The starting design was a nanobody modelled against aminoglycoside 3'-phosphotransferase from Pseudomonadota, with all three of its CDR loops lying against the enzyme. All structures and binding outcomes here were computed predictions, not experimental measurements. Residues are numbered sequentially along each chain, not by an antibody scheme.

Target sequence: MRPLDLPPGWVRNIDLVPQTIGESGAWVYRAGAAHFIKSEPISPLAELPGEIERLRWLHDTGLPCPAVIDAADHGGRHWLLMTAVPGHDLASTPGVTSEVTAETAIRVVAEALRQLHGLDPASCPFDHRASIRVAAASARYHAGLYDGNDPDQGPADYARLIAGVPTAEDLVVTHGDACFPNFMAEDGHFTGFIDCGRLGVADRYQDLALACRSLDWNYGAASIPAFLAAYGIAEPDRAKLEWYTLLDEFF

Starting nanobody: QVQLQESGGGLVQAGGSLRLSCAASGSLLSAIRMGWYRQAPGKQRELVAAIRPSGFLIYANSVKGRFTISRDNAANTVYLQMNSLKPEDTAVYYCNVRLKGYLGVYEDYWGQGTQVTVSS

Predicted structure:
Amino acid sequence: MRPLDLPPGWVRNIDLVPQTIGESGAWVYRAGAAHFIKSEPISPLAELPGEIERLRWLHDTGLPCPAVIDAADHGGRHWLLMTAVPGHDLASTPGVTSEVTAETAIRVVAEALRQLHGLDPASCPFDHRASIRVAAASARYHAGLYDGNDPDQGPADYARLIAGVPTAEDLVVTHGDACFPNFMAEDGHFTGFIDCGRLGVADRYQDLALACRSLDWNYGAASIPAFLAAYGIAEPDRAKLEWYTLLDEFF
Amino acid sequence: QVQLQESGGGLVQAGGSLRLSCAASGSLLSAIRMGWYRQAPGKQRELVAAIRPSGFLIYANSVKGRFTISRDNAANTVYLQMNSLKPEDTAVYYCNVRLKGYLGVYEDYWGQGTQVTVSS
Repeated sequence: MRPLDLPPGWVRNIDLVPQTIGESGAWVYRAGAAHFIKSEPISPLAELPGEIERLRWLHDTGLPCPAVIDAADHGGRHWLLMTAVPGHDLASTPGVTSEVTAETAIRVVAEALRQLHGLDPASCPFDHRASIRVAAASARYHAGLYDGNDPDQGPADYARLIAGVPTAEDLVVTHGDACFPNFMAEDGHFTGFIDCGRLGVADRYQDLALACRSLDWNYGAASIPAFLAAYGIAEPDRAKLEWYTLLDEFF
Repeated sequence: QVQLQESGGGLVQAGGSLRLSCAASGSLLSAIRMGWYRQAPGKQRELVAAIRPSGFLIYANSVKGRFTISRDNAANTVYLQMNSLKPEDTAVYYCNVRLKGYLGVYEDYWGQGTQVTVSS
């Protein structure tokens, strides 16, 4: 096994433990006890440069997330060295045996999103309003990157996306990928966000839809009212829940 | 660790039905897709059907209208109901779960496979 070709000046003799390696060519390594390295190939579709910018911004707000230690382009790849966030993510990871209850997941996710969505959206430079996200989804769809392989269902899904674009948006700073693996917790309480590459100003339902999707998938739809109540919504906008769930399918 | 165990394969005559089951052990809290692939001798593994947390279902064109995927969350089990089976459905069928891995990379887990043989 060849050593990783790390950026110049990065520690070469630290124990790098692989965490996950996805089909996209992205790499994640634990670097000692307190750090992670993330890397991906340089390409027009690379997400890591945007994640680095978002982590720097989010860290400066005082909300818990990885701190960027260093970032570099090297050997045809983007590289990120960052701090670890304490705790464990809400989803099972390889080697974790304890199960997260619906009550704990609801508390952690509602706590995290109330904090994030409480930030001043005018202070966030990342624009993810519906018109921008729909343009990106449209470009992906027409480039053949939509993963529905049913020739009737794909065009129907796209038509629904275009027809249902919200005309009014309740803008907040959103995580952009508010699913269980991206919330860290310890002792039943939120300890930080991870995978922040899609953070930006959008309707709060960008996050609420994906959180509800995670709850429904793992605990059933009966868990959703308790989460929305803990977040602070008594009467959810079901059209937005459905539309933002559909939007995510294009990414 | 997610472990997947398929069952329900076997020999059936054309026009018959089979129901495949995939029991998952371990946590699926990060699962972003569950489904079935198949591989016939000398061919590449191909998607047959999948279910996503959004409720979206995906079917290969060759099985649409004949096969139905479903999930029982309480039993942590995914099913593939296969009706109107044809000899060209003969393959090893694999259960697949895709998880969102730590820090945003994806992992795929596979079962051992179950043989489906459709005789004319």

In CDR1, the binder's Leu29 lay against target Ala91, Phe180, Asn218 and Tyr219. Target Trp217 was surrounded by binder Ala31, Met34, Ile51, Pro53 and Arg71. CDR2 faced an acidic region, where Arg52 formed salt bridges with target Asp147 and Glu249, Ser54 hydrogen-bonded to Glu249, and Phe56 rested near Asp157. In CDR3, Arg98 paired with target Glu23 and Lys100 with Asp177 and Asp195, while Tyr102, Leu103 and Val105 covered a largely hydrophobic patch. Each mutant was built on the best design so far, the incumbent, and compared with it. All mutations were in the binder.

The first mutant combined Leu29→Trp in CDR1 with Pro53→Tyr in CDR2, and it ranked lower. Trp29 gained a hydrogen bond to the backbone of target Ala91 but gave up leucine's contact with Tyr219 and its backbone hydrogen bond to Asn218. Tyr53 added a hydrogen bond to target Arg213. The whole nanobody shifted, however, and although new salt bridges formed to target Asp147, binder Ala31 lost its backbone bond to Trp217 and Lys100 lost Asp195. The larger rings may have fitted only by displacing the binder. The starting design remained the incumbent.

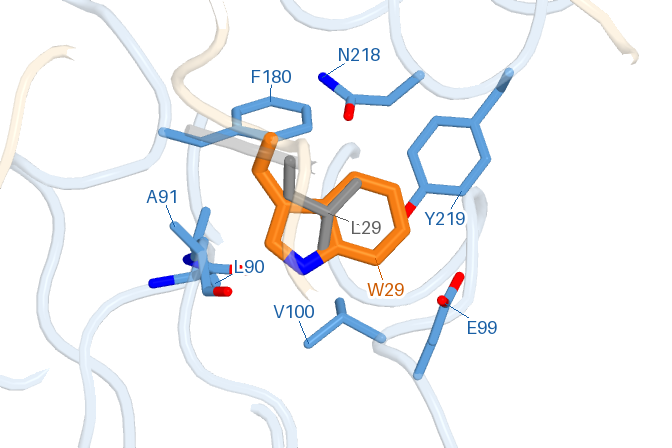
Leu29→Trp near Ala91, Phe180, Asn218 and Tyr219, with the old side chain in gray, the new one in orange and target residues in blue. In every panel, a dashed line is a polar contact in that particular model; some don't hold up in repeat predictions, and the text doesn't count them.

Ser30→Arg in CDR1 with Ser54→Leu in CDR2 was strongly disfavored by the calculation and was dropped. Ser30 had touched target Ala91, and Ser54 had hydrogen-bonded to Glu249. The mutant could not be placed reliably, so its contacts were unknown. Leucine cannot replace a hydroxyl's bond to a carboxylate, and arginine needs far more room than serine, so either could have been responsible.

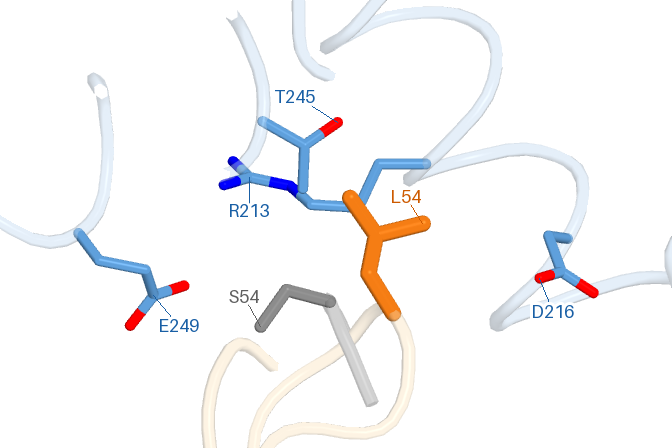
Ser54→Leu, laid onto the earlier pose, near target Arg213, Asp216, Thr245 and Glu249.

Pairing Ala31→Tyr in CDR1 with Ile58→Leu in CDR2 was predicted to weaken binding greatly. Ala31 had sat against target Trp217, and Ile58 against Asn149. No dependable binding mode emerged, and the incumbent stayed. Crowding of Trp217 by tyrosine seemed the likelier cause, though the milder change at position 58 was not tested alone.

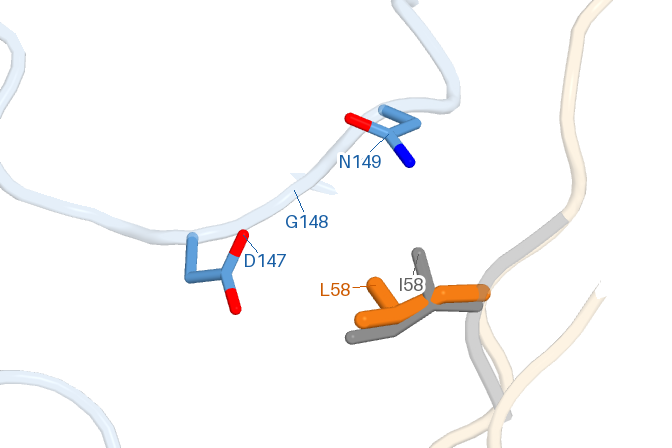
Ile58→Leu beside target Asp147, Gly148 and Asn149.

With Ala31→Val and Ile32→Val, both in CDR1, predicted affinity increased. Val31 still touched target Trp217, though without alanine's backbone hydrogen bond, and binder Leu29 lost contact with Tyr219. Position 32 made no lasting target contact as either residue. A modestly larger aliphatic group may have fitted the indole better, or the smaller residue at 32 may have helped the loop settle; the contacts did not decide between these. This mutant became the incumbent.

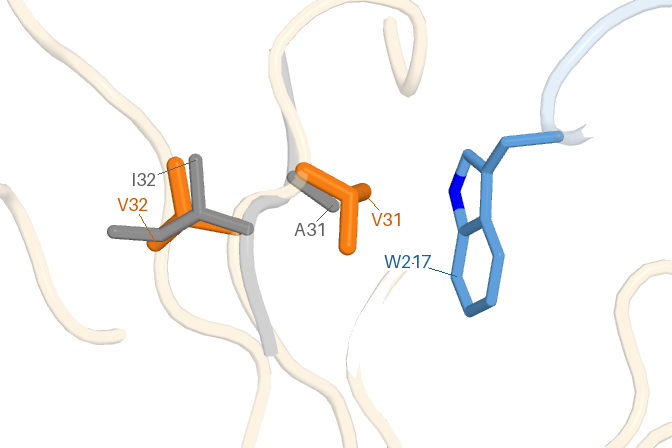
Ala31→Val and Ile32→Val with target Trp217.

Next came Leu28→Met in CDR1 with Leu103→Phe in CDR3, which ranked lower and was set aside. Position 28 only grazed target Asn218, before and after. Leu103 had nestled among target Val28, Phe36, Met82 and Ile194 and made a backbone hydrogen bond to Lys38. Phenylalanine lost both Ile194 and that bond, suggesting that a flat ring followed this surface less closely than a branched chain, although Met28 could also have contributed to the decline.

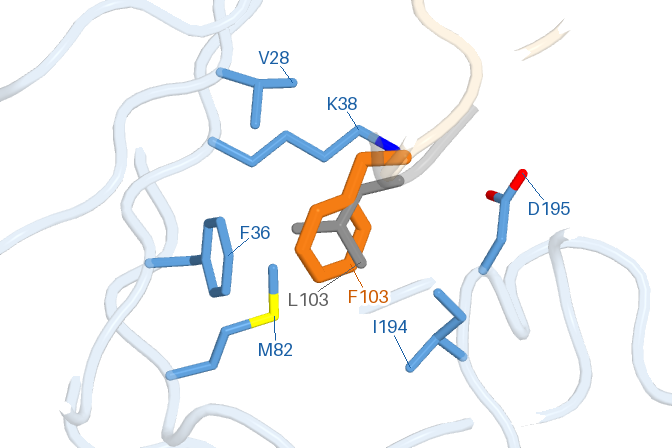
Leu103→Phe among target Val28, Phe36, Lys38, Met82 and Ile194.

Predicted affinity decreased sharply with Leu29→Asp in CDR1 and Glu107→Arg in CDR3. In the incumbent, Leu29 touched target Ala91, Glu99, Val100, Phe180 and Asn218, whereas Glu107 merely brushed Thr20. The mutant had no trustworthy placement and was discarded. Putting a carboxylate into a mostly nonpolar site beside a glutamate was the more plausible cost, because a charge that sheds its water needs a compensating partner.

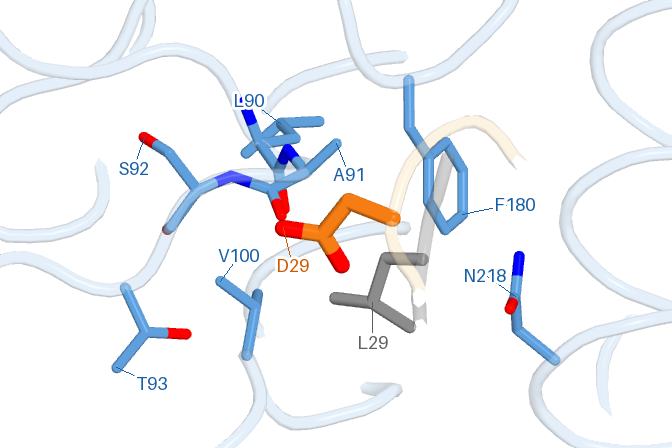
Leu29→Asp, laid onto the earlier pose, near target Leu90, Ala91, Val100, Phe180 and Asn218.

The CDR2 mutations Ser54→Arg and Ile58→Asn ranked far lower and were not kept. The serine had hydrogen-bonded to target Glu249, the isoleucine had lightly touched Asn149, and the calculation found no convincing arrangement without them. Arginine might seem a natural partner for Glu249, but target Arg213 also lay nearby. Together with the earlier leucine mutant, this hinted that position 54 had little room, although position 58 had now also changed in two strongly disfavored mutants.

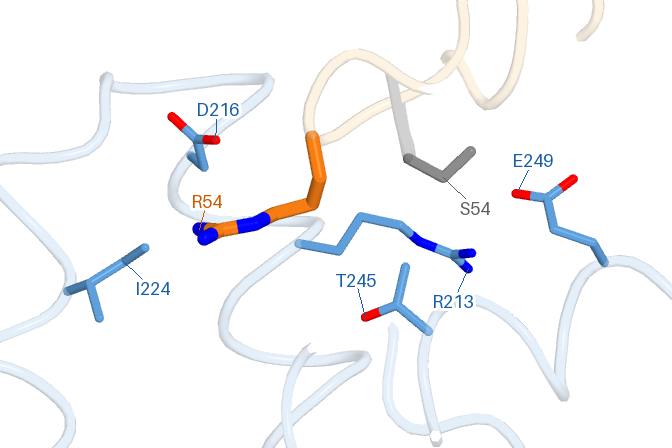
Ser54→Arg near target Arg213, Asp216, Thr245 and Glu249.

Leu28→Gln with Val31→Phe, both in CDR1, was predicted to weaken binding substantially. Gln28 remained at the fringe by target Asn218. Phe31 touched Trp217 and restored the backbone hydrogen bond, and a few contacts appeared elsewhere, including binder Leu29 with Tyr219. Meanwhile binder Ser27, Ser30 and Phe56 lost their respective contacts with target Ala91, Pro181 and Leu246. This exchange did not readily explain so large a drop. An aromatic at 31 may again have been too bulky, or Gln28 may have unsettled the loop. The incumbent was unchanged.

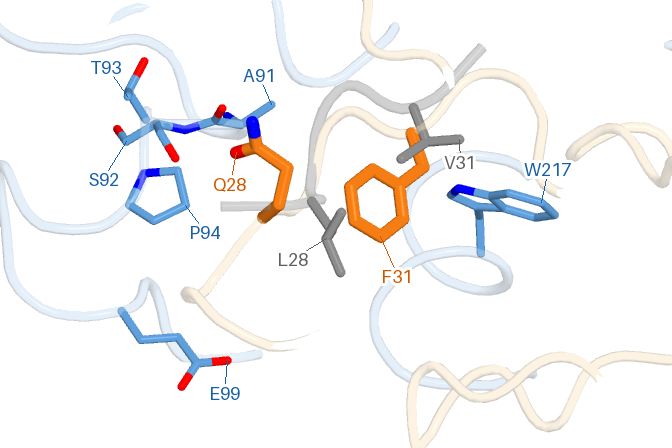
Leu28→Gln and Val31→Phe, with target Ala91, Ser92, Glu99 and Trp217.

The calculation heavily disfavored Arg52→Ser with Pro53→Phe in CDR2, and the pair was dropped. Arg52 had bridged target Asp147 and Glu249, while Pro53 had fitted against Arg213 and Trp217. The mutant's position on the target was uncertain. Serine could not supply the lost charge, and phenylalanine replaced a compact residue that constrains the backbone, so both were credible causes.

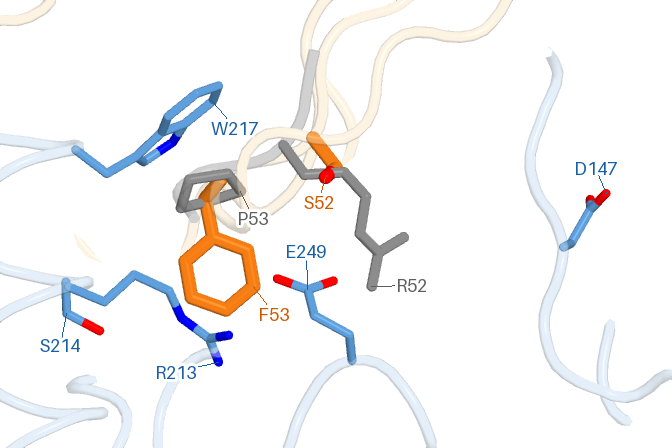
Arg52→Ser and Pro53→Phe near target Asp147, Arg213, Trp217 and Glu249.

The single CDR2 mutation Phe56→Arg was predicted to strengthen binding. Phenylalanine had lain against target Asp157, Leu246 and Glu249, a nonpolar ring in largely acidic surroundings. Arginine formed a salt bridge with Asp157, lay along Tyr146, and hydrogen-bonded to Tyr146 and the backbone of Asp147. Binder Ser27 lost its bond to the Ala91 backbone in this model. Here the gain could be assigned to one mutation, probably because a long, positive hydrogen-bond donor complemented the site. This design became the incumbent.

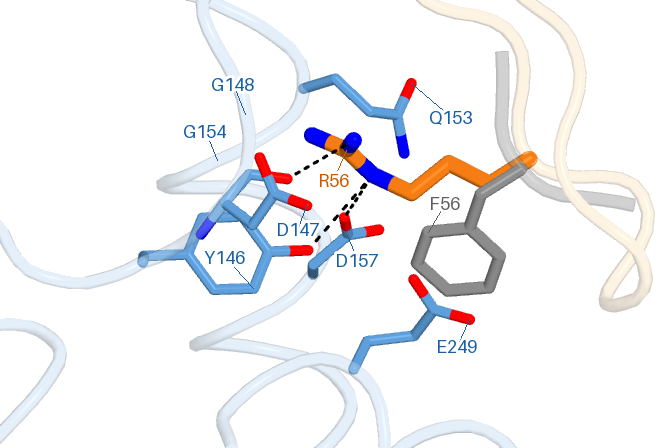
Phe56→Arg near target Tyr146, Asp147, Asp157 and Glu249.

In CDR3, Arg98→Lys with Glu107→Leu left predicted affinity essentially unchanged, so the incumbent stood. Lysine did not hold arginine's salt bridge to target Glu23, and position 107 traded a glancing contact with Thr20 for one with Ile21. The bridge may have been worth little, as is common for exposed ion pairs, or the second mutation may have offset its loss.

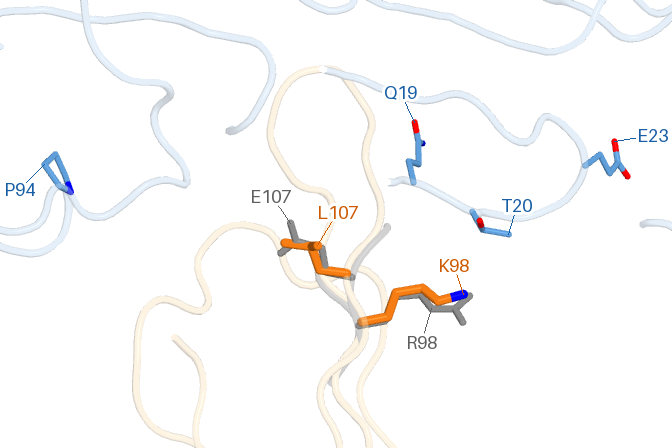
Arg98→Lys and Glu107→Leu near target Gln19, Thr20 and Glu23.

A mutant carrying Gly101→Leu and Tyr102→Phe in CDR3 ranked higher and became the incumbent. Gly101 had made no persistent contact, and leucine only skimmed target Thr20 and Pro181. Phe102 kept tyrosine's neighbors, target Phe36, Met184 and Ile194. The contacts therefore explained little. Removing a hydroxyl from a hydrophobic patch could have helped, as could stiffening the loop by replacing glycine.

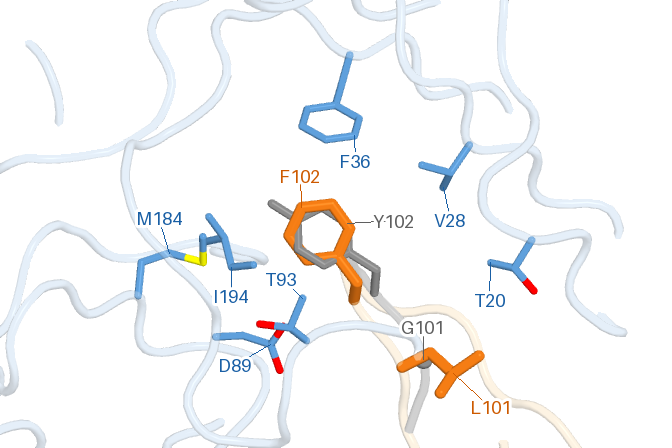
Gly101→Leu and Tyr102→Phe near target Thr20, Phe36, Met184 and Ile194.

Leu103→Phe then returned on its own and ranked about level with the incumbent, which was retained. The ring again touched target Val28, Phe36 and Met82 while losing Ile194 and the backbone bond to Lys38, and binder Lys100 lost its bridge to Asp195. Phenylalanine was thus tolerated here despite those losses. The earlier decline might have come from Met28 or from the different surrounding sequence.

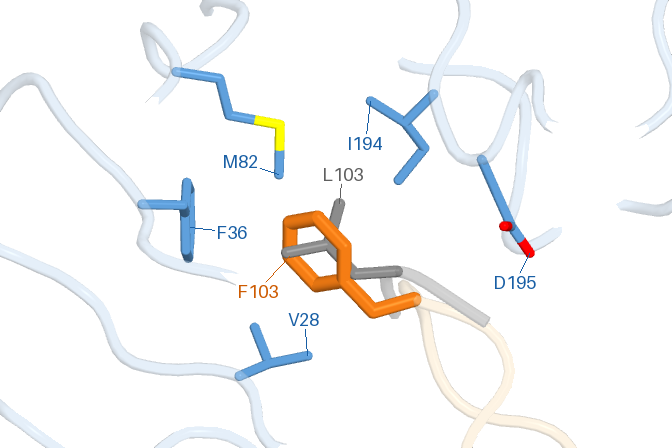
Leu103→Phe among target Val28, Phe36, Met82, Ile194 and Asp195.

Ser27→Tyr in CDR1 with Glu107→His in CDR3 made no clear difference to predicted binding and was not carried forward. Ser27, which in the incumbent again hydrogen-bonded to the backbone of target Ala91, gave way to a ring that reached Thr93, Ser98 and Glu99 and bonded to the backbones of Thr97 and Ser98. His107 stayed marginal beside Thr20. The added contacts may only have repaid the cost of losing the old bond and taking water from a polar surface.

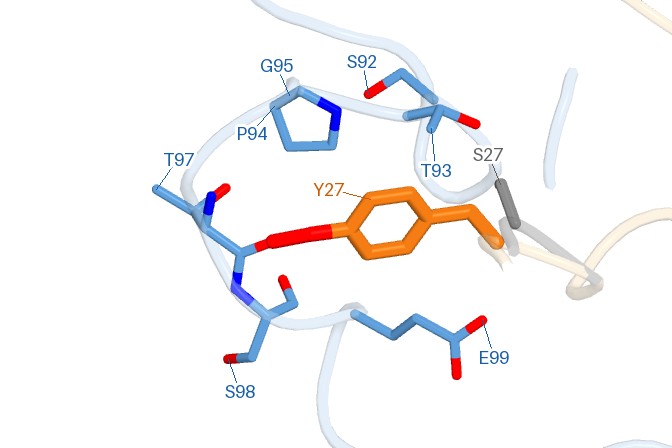
Ser27→Tyr near target Thr93, Thr97, Ser98 and Glu99.

The best design overall carried Ala31→Val, Ile32→Val, Phe56→Arg, Gly101→Leu and Tyr102→Phe. It ranked far higher than the start, and its interface was predicted with confidence.

Final nanobody: QVQLQESGGGLVQAGGSLRLSCAASGSLLSVVRMGWYRQAPGKQRELVAAIRPSGRLIYANSVKGRFTISRDNAANTVYLQMNSLKPEDTAVYYCNVRLKLFLGVYEDYWGQGTQVTVSS

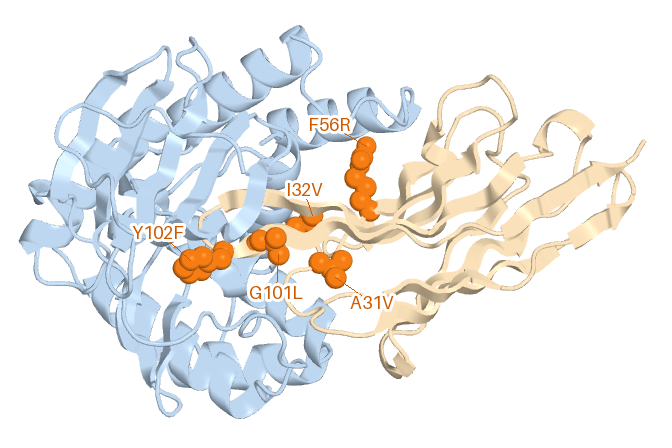
The final complex, with the target in pale blue, the binder in pale orange and the side chains that differ from the start as orange spheres.

Taken together, the predictions favored a binder that met the target's acidic residues with positive charge and its nonpolar patches with closely fitting hydrophobic groups. The clearest case was arginine at binder position 56, facing target Tyr146, Asp147 and Asp157. Binder Arg52, Lys64 and Lys100 supplied further salt bridges, and the small Ser54 bonded to target Glu249. Around target Trp217, the favored design held compact Val31 and Pro53, supported by Met34, Ile51 and Arg71. It kept Leu29 against target Ala91 and Val100, and placed Phe102 and Leu103 on the patch around target Phe36 and Ile194, where phenylalanine at 103 offered no gain. Binder positions 27, 98 and 107 appeared more forgiving.

The calculation argued against aromatics at binder positions 31 and 53, tryptophan or aspartate at 29, larger residues at 54, and removing the charge at 52. Each of these warnings came from paired mutations, so none was established for a single residue.